Scientist: One threonine stands out at this site, because both binder helices meet on it. It belongs to the target, a bacterial HTH hxlR-type domain-containing protein.

The target sequence is: MPESPKQALIDEFAARVILDQIADKWSVMILTVLCTEPSRFNAVKRRLGSITQKALTQALRRLERNGLIARRVITSSPIAVEYSITPLGRTLKDPVFALCAWTLAHEGEVERAQQEFDTRDQCADGHGHNEASRIVRHAPFRGQDRERHLVSDEADDG

The starting design, a 74-residue minibinder, is: MSEEEIEEIVERLIDEHVKRAQEFMDAYEEAVERRRRRGGSSLSYLLAVLYAFHANMAMGEKIYELIKEIRKKR

Predicted complex (target, then binder):
């Protein structure tokens, strides 16, 4: 059987695979080191401190597979391997910033929507008889409420 | 300033950058763990790590440029 439209959607979520990779603590710290200058394995390991050799090897391999770093064999005596952040890897901070900025600007709206949904699904004395239905439903996001929320942003409940 | 002295400064800059980046990651992990204990979602952890990633990369870019300047000054 040929793969379904779901396989095409999985391929379209390649960005999710990259986001999952950069949400990994060691991947973030490796890029933190390599964005300043190219480094050899032992220099990276020394700077990260507690990382095991196995964990570092695995994280470097994943980052290289995703094109975020490059591995270069230096033909010297002795032969050495050097890692560097790629131009692609350097661009990754921009989409990450955009996501963080959106979250900072809108987290209150999201939280209020969650609270409204949860309150609407629970009566004062009756808890929802259809808990599964509540899980799959949530309050629709309404654009005009953004203006009212912005106007009332000074009204601090805390 | 000798080339050896320059490279010592560069090594310190990178080591300090990595140390602060590690401290940011540790602080975010602690904040996320407190939220998780109060019933927070794993989405908060992802956003905290991405926020740390952006901050670490933005500072790293400034360090990269500073290293280039320092190395021009023999």
């Amino acid at each position: 059987m040929p793969e379904s439209p779901k396989q095409a959607l999985i391929d379209e979520f390649a960005a999710r695979v990259i986001l999952d990779q950069i949400a990994d603590k060691w991947s973030v710290m490796i890029l933190t080191v390599l964005c300043t200058e190219p480094s050899r394995f032992n220099a990276v390991k020394r700077r990260l401190g507690s990382i095991t050799q196995k964990a570092l090897t695995q994280a470097l391999r994943r980052l290289e597979r995703n094109g975020l770093i490059a591995r270069r064999v230096i033909t010297s005596s002795p032969i050495a391997v050097e890692y560097s952040i790629t131009p692609l890897g350097r661009t990754l901070k921009d989409p990450v910033f955009a996501l963080c900025a959106w979250t900072l600007a809108h987290e209150g709206e999201v939280e209020r929507a969650q609270q409204e949904f949860d309150t609407r699904d629970q009566c004062a004395d009756g808890h929802g008889h259809n808990e599964a239905s509540r899980i799959v439903r949530h309050a629709p996001f309404r654009g005009q409420d953004r203006e009212r929320h912005l106007v009332s942003d000074e009204a601090d409940d805390g | 300033m000798s080339e050896e002295e320059i490279e010592e400064i560069v090594e310190r800059l990178i080591d300090e950058h990595v140390k602060r980046a590690q401290e940011f990651m540790d602080a975010y992990e602690e904040a996320v763990e407190r939220r998780r204990r109060r019933g927070g979602s794993s989405l908060s952890y992802l956003l905290a790590v991405l926020y740390a990633f952006h901050a670490n990369m933005a500072m790293g870019e400034k360090i990269y440029e500073l290293i280039k300047e320092i190395r021009k000054k023999r």

What surrounds that threonine?

Colleague: It is the target's Thr36. The binder's first helix runs past it and reaches the target's Arg46, Arg47 and Met29, while the second covers a largely hydrophobic surface including the target's Ile22, Val28, Val96 and Phe97. All structures and binding effects here are a computer model's best guesses, not measurements.

Scientist: Take Y51F with I67L. In the binder's second helix, Tyr51 rests on target Cys100 and Ile67 on target Thr36. Is this variant a stronger binder, a weaker one, or unchanged?

Colleague: Far weaker, by prediction. No reliable bound arrangement emerges, so contacts cannot explain why losing a hydroxyl and moving a methyl branch cost so much, or which swap matters. The starting design stays.

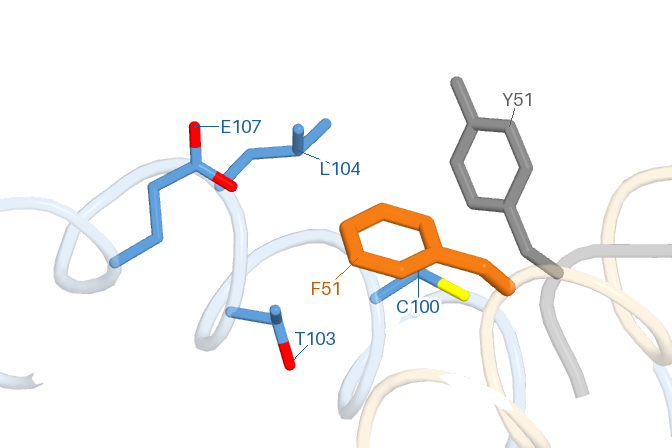
Y51F is shown near target Cys100, Thr103, Leu104 and Glu107, with the old side chain gray, the new one orange and target residues blue. These views use one predicted model apiece and draw its polar contacts as dashes; the discussion ignores those that don't recur across predictions.

Scientist: Binder Glu11, in the first helix, forms salt bridges with target Arg46 and Arg47. Suppose I claim E11H binds better. Do you agree?

Colleague: I disagree; it is predicted to be about equal, and is not kept. The binder shifts, His11 hydrogen-bonds to Arg47, and binder Asp15 loses its bridge to Arg46. These charge pairs may add little, or the new arrangement may compensate.

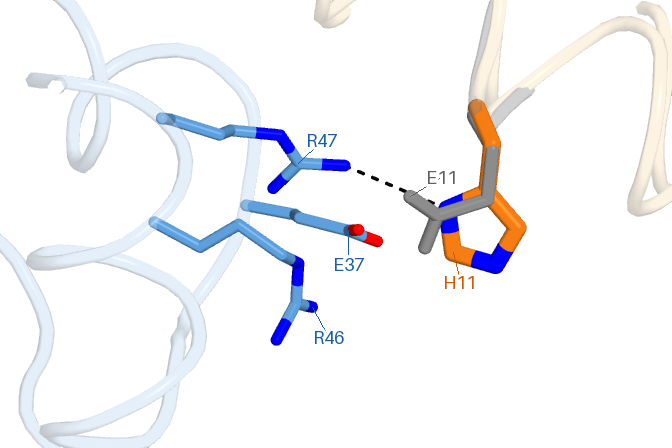
E11H is shown with target Glu37, Arg46 and Arg47.

Scientist: In the second helix, binder His54 lies against target Phe97, and binder Tyr64 against target Thr36. Is H54A with Y64R worth pursuing?

Colleague: Yes, it is predicted to bind better and becomes the best design so far. Ala54 nestles among target Lys93, Val96 and Phe97, suggesting that a small side chain lets the helix settle in. Arg64 touches target Thr36 and Arg90, though that brings positive charges together. Neither swap can be credited alone.

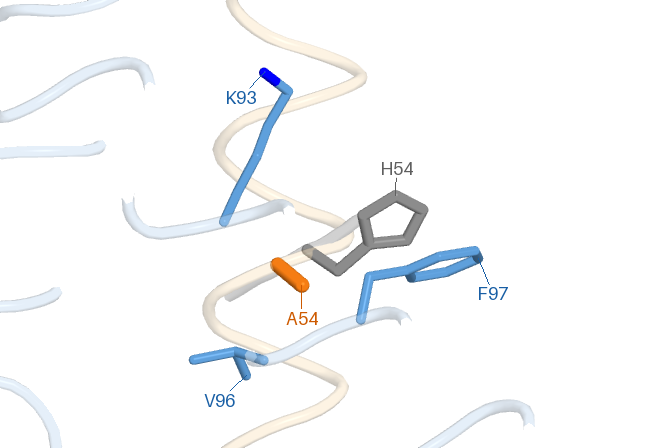
H54A is shown with target Lys93, Val96 and Phe97.

Scientist: Binder Gln22, in the first helix, touches target Met29, and Leu46, in the second, now touches target Leu150. Does Q22M with L46I improve recognition?

Colleague: No, modelled recognition is about the same, and neither is kept. Met22 reaches target Trp26, Met29 and Leu48, but Ile46 has no stable partner, and binder Glu29 stops packing against target Lys25. Gains and losses may cancel.

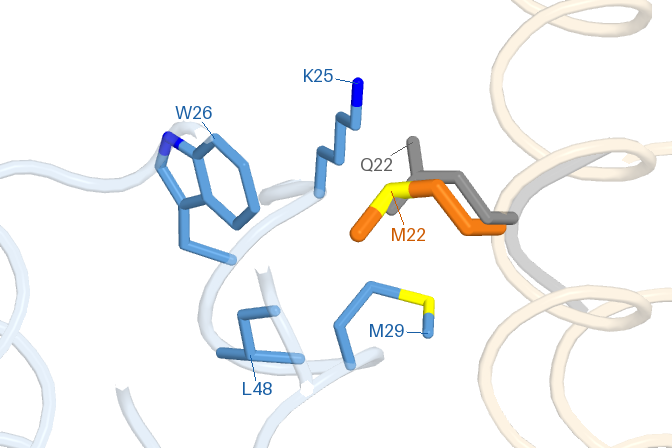
Q22M is shown with target Lys25, Trp26, Met29 and Leu48.

Scientist: Binder Ala31, in the first helix, makes no lasting contact. Is binding gained or reduced with A31E?

Colleague: Neither, in the prediction, so alanine stays. Glu31 also finds no partner, which probably explains it. Elsewhere, binder Leu47 picks up target Leu99, while binder Glu29 loses its packing against target Lys25.

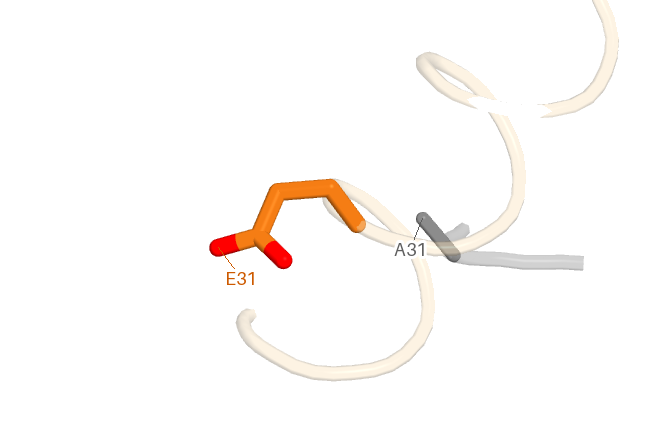
A31E is shown, with no target residue near enough to draw.

Scientist: Binder Val10, in the first helix, just grazes target Glu37. Where does V10K fall: stronger, weaker or unchanged?

Colleague: Weaker, as computed, so it is dropped. Lys10 forms a salt bridge with Glu37, but binder Arg71 loses its own bridge to that residue, and binder Met57 leaves target Leu31. The lysine seems to displace an existing partner instead of adding to the interface.

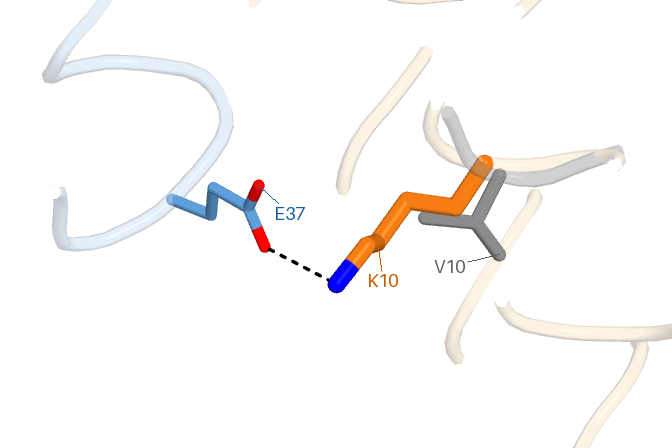
V10K is shown with target Glu37, the old binder overlaid on the new pose.

Scientist: Now A21K, R35A and V49Y together. In the binder's first helix, Ala21 sits on target Met29 and Arg35 has no regular partner; in the second, Val49 brushes target Ile22. I claim this beats the best design so far. Agree or disagree?

Colleague: Disagree; predicted binding is far worse, with no dependable placement, and the variant is set aside. A long, charged lysine may not fit where alanine meets methionine, but these swaps cannot be separated here.

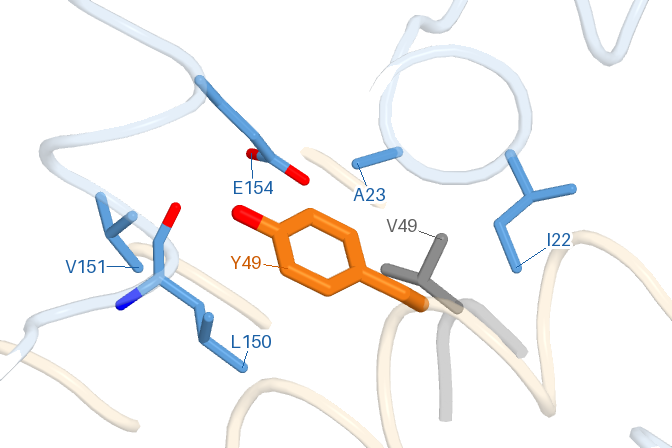
V49Y is overlaid on the earlier design's pose, with target Ile22, Ala23, Leu150, Val151 and Glu154.

Scientist: Binder Ile14 lies against target Thr36, Glu37 and Arg47. Binder Ala54 fits among target Lys93, Val96 and Phe97, and binder Ile67 now only skims Thr36. Is combining I14E, A54Q and I67K worthwhile?

Colleague: No, it is expected to bind far worse, and no trustworthy complex forms. Glu14 could put negative charge beside target Glu37, and Gln54 could crowd a snug spot, but no single swap can be blamed.

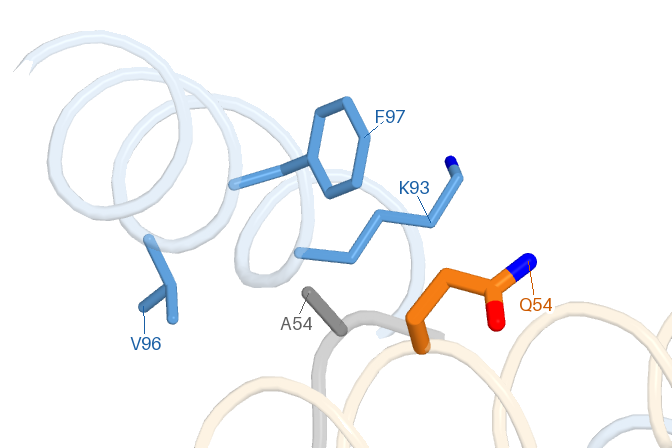
A54Q is overlaid on the earlier design's pose, with target Lys93, Val96 and Phe97.

Scientist: In the first helix, binder Asp15 pairs with target Arg47, while binder His17 leans on target Thr32 and hydrogen-bonds to its backbone. Does D15H with H17S improve recognition?

Colleague: No, predicted recognition worsens sharply, leaving the binder's position uncertain. Histidine lacks aspartate's negative charge, and serine is probably too short to replace the ring against Thr32. Either loss, or both, could be responsible.

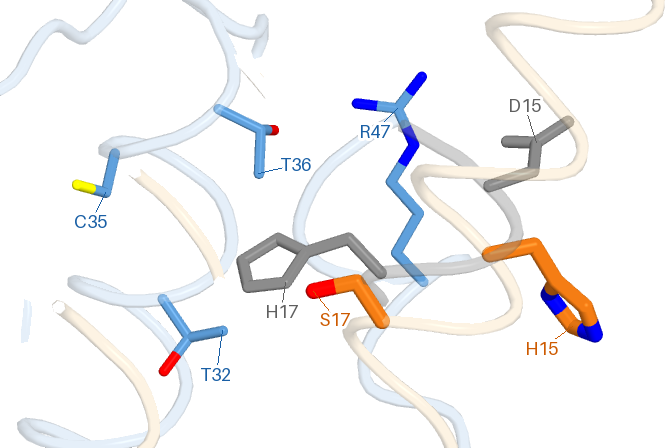
H17S and D15H are shown with target Thr32, Cys35, Thr36 and Arg47.

Scientist: In the second helix, binder Gly60 lightly touches target Cys35 and Thr36, and binder Arg64 rests against target Thr36 and Arg90. Is binding gained or reduced with G60Q plus R64V?

Colleague: Greatly reduced, by prediction, with no convincing bound structure. Glutamine may need room that glycine's position lacks, and valine is short and a relatively poor helix former. Removing the positive charge beside Arg90 does not rescue the pair.

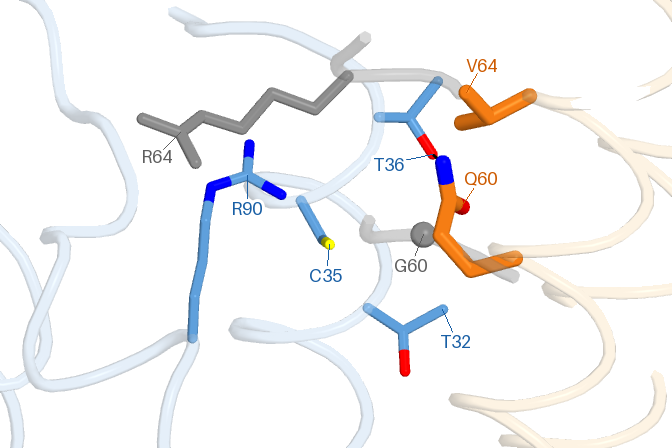
G60Q and R64V are shown with target Thr32, Cys35, Thr36 and Arg90.

Scientist: Consider R35A alone, where the binder's arginine holds no consistent contact. Stronger, weaker or no change?

Colleague: No real change is predicted, and it is not kept. Ala35 stays out of the interface too, so this swap alone is unlikely to explain the collapse with A21K and V49Y.

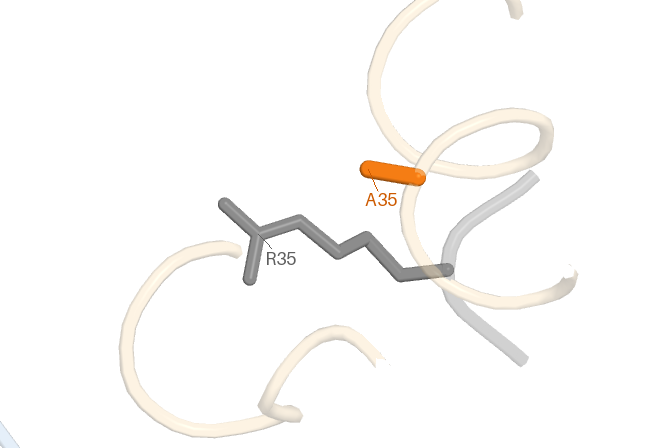
R35A is shown, with no target residue close enough to include.

Scientist: Next come S42E, N56F and R64N. Binder Ser42, in the loop, has no fixed partner; binder Asn56, in the second helix, touches target Thr32; and binder Arg64 still lies by target Thr36 and Arg90. Would you agree that this variant binds better?

Colleague: I agree; it is predicted to, and becomes the best design so far. Phe56 spreads over target Val28 and Thr32. Asn64 touches Thr36 and hydrogen-bonds to its backbone, while Glu42 engages nothing steadily. Binder Phe53 loses target Val96, and binder Met57 loses target Leu31. Hydrophobic burial, the hydrogen bond and relief of repulsion near Arg90 may outweigh those losses, though their shares are unknown.

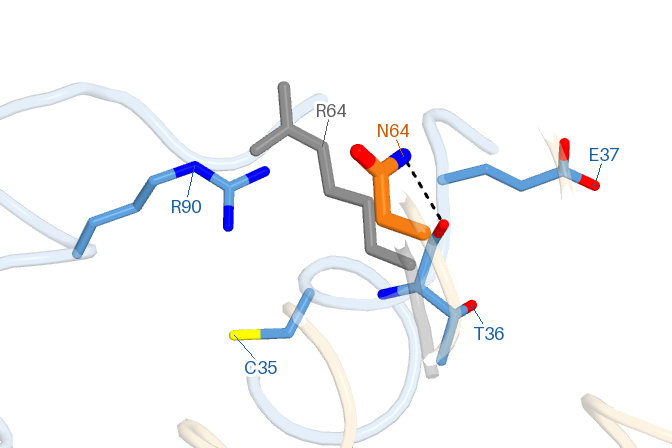
R64N is shown with target Cys35, Thr36, Glu37 and Arg90.

Scientist: Binder Ala58, in the second helix, contacts target Lys93 and Phe97. Is A58D worth pursuing?

Colleague: Not for binding, which is modelled as about the same. Asp58 keeps the Phe97 contact and forms a salt bridge with Lys93. The attraction may only repay the cost of stripping water from the charges. Alanine stays.

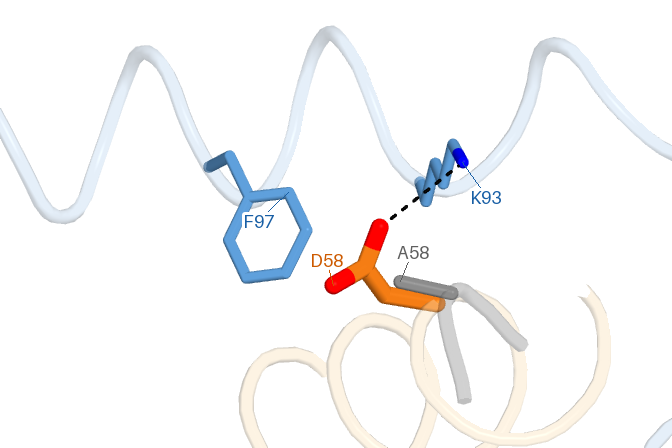
A58D is shown with target Lys93 and Phe97.

Scientist: Binder Asn64 touches target Thr36 and bonds to its backbone. Does N64S improve recognition?

Colleague: No, computed recognition is essentially unaffected, so asparagine remains. Ser64 makes the same contacts, and binder Ala21 gains target Thr32. Either small polar side chain apparently serves.

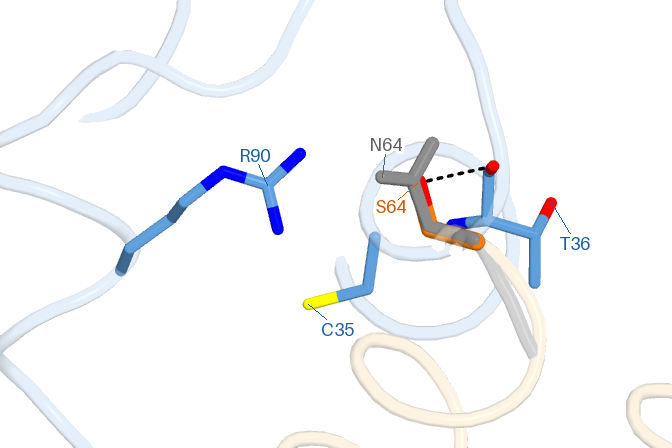
N64S is shown with target Cys35, Thr36 and Arg90, the old binder overlaid on the new pose.

Scientist: Now G60Q alone, where the binder's glycine grazes target Cys35 and Thr36. Is binding gained or reduced?

Colleague: Predicted binding is greatly reduced, and the binder finds no assured position. The helix probably passes too close to the target to fit glutamine. This swap could also account for the earlier loss with R64V, whose own effect remains unknown.

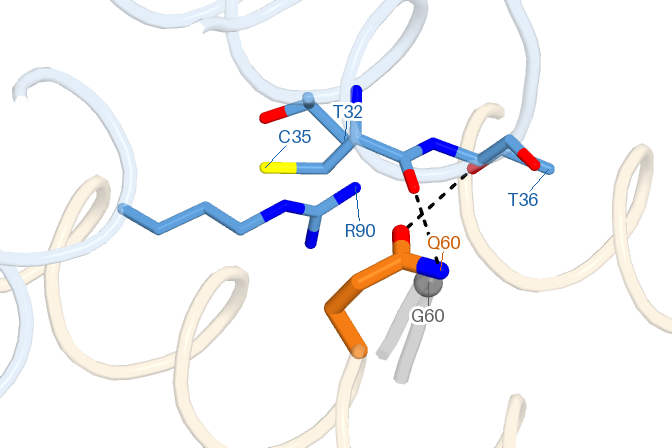
G60Q is shown with target Thr32, Cys35, Thr36 and Arg90.

Scientist: Binder Val49 has no persistent target contact in the best design so far. Which bin suits V49Y alone: stronger, weaker or unchanged?

Colleague: Stronger, by prediction, and it is carried forward. Tyr49 lies against target Ile22 and hydrogen-bonds to its backbone, and binder Phe53 regains target Val96. Tyrosine seems to span a gap that valine cannot. That makes A21K the main suspect in the earlier variant with R35A and V49Y, although the surrounding design differs now.

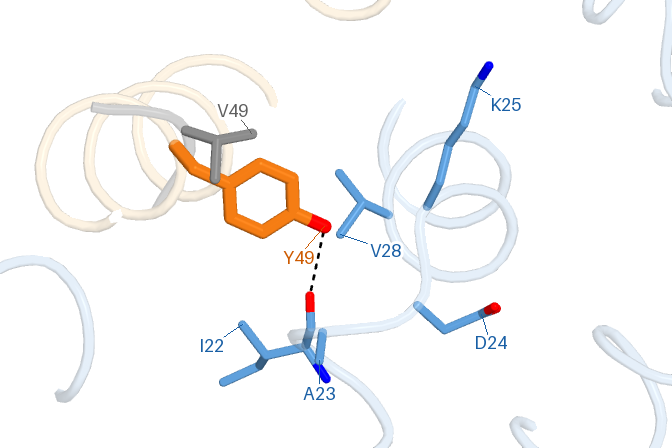
V49Y is shown with target Ile22, Ala23, Asp24, Lys25 and Val28, the old binder overlaid on the new pose.

Scientist: Binder Gln22 still touches target Met29, and binder Arg35 still lacks a partner. I claim Q22M with R35A binds better. Agree or disagree?

Colleague: Disagree; expected binding is about equal, and neither is kept. Met22 again reaches target Trp26, Met29 and Leu48, while Ala35 stays unengaged. The wider contact brings no predicted gain in either Q22M variant, and the contacts do not explain why.

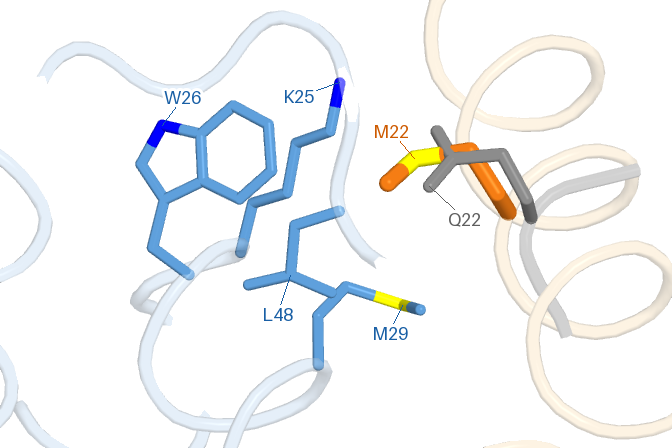
Q22M is shown beside target Lys25, Trp26, Met29 and Leu48.

Scientist: Which design is best overall?

Colleague: The one carrying S42E, V49Y, H54A, N56F and Y64N relative to the start. It is predicted to bind far better than the starting design, with a confidently modelled interface.

Its sequence is: MSEEEIEEIVERLIDEHVKRAQEFMDAYEEAVERRRRRGGSELSYLLAYLYAFAAFMAMGEKINELIKEIRKKR

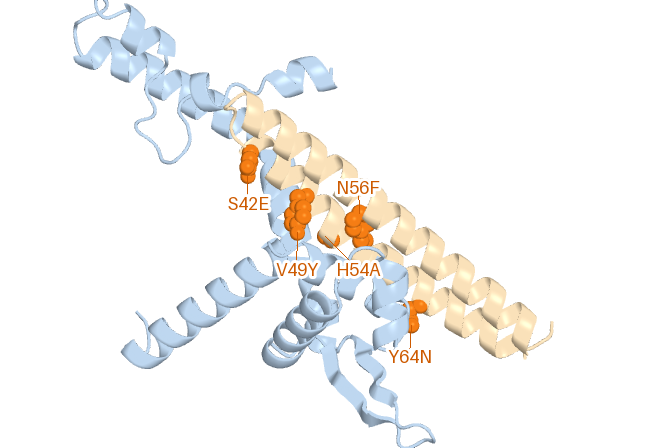
The whole final complex is shown with the target pale blue, the binder pale orange and side chains that differ from the start as orange spheres.

Scientist: So what does this target want from a binder?

Colleague: The predictions favor a second helix that mixes large and small side chains. The binder's aromatic Tyr49 reaches target Ile22 and its backbone, Phe53 covers the patch around target Val28, Leu31 and Val96, and Phe56 rests on target Thr32. Of the retained swaps, only V49Y shows its benefit alone. Where the helix runs close, small residues seem to suit: binder Ala54 by target Phe97, and especially binder Gly60 by target Cys35 and Thr36. At binder position 64, asparagine or serine can bond to Thr36's backbone.

On the first helix, they favor keeping binder Ile14, Asp15, His17 and Ala21 for packing and charge pairing, although that evidence comes from combined swaps. Binder Glu11 and Asp15 meet the target's arginines, Glu29 and Glu61 its lysines, and binder Arg71 pairs with target Glu37.

They argue against glutamine's bulk at binder position 60, a lysine at position 10 competing for Glu37, the Y51F and I67L pair, and probably lysine at position 21. An added salt bridge or a wider contact is not enough by itself to improve predicted binding.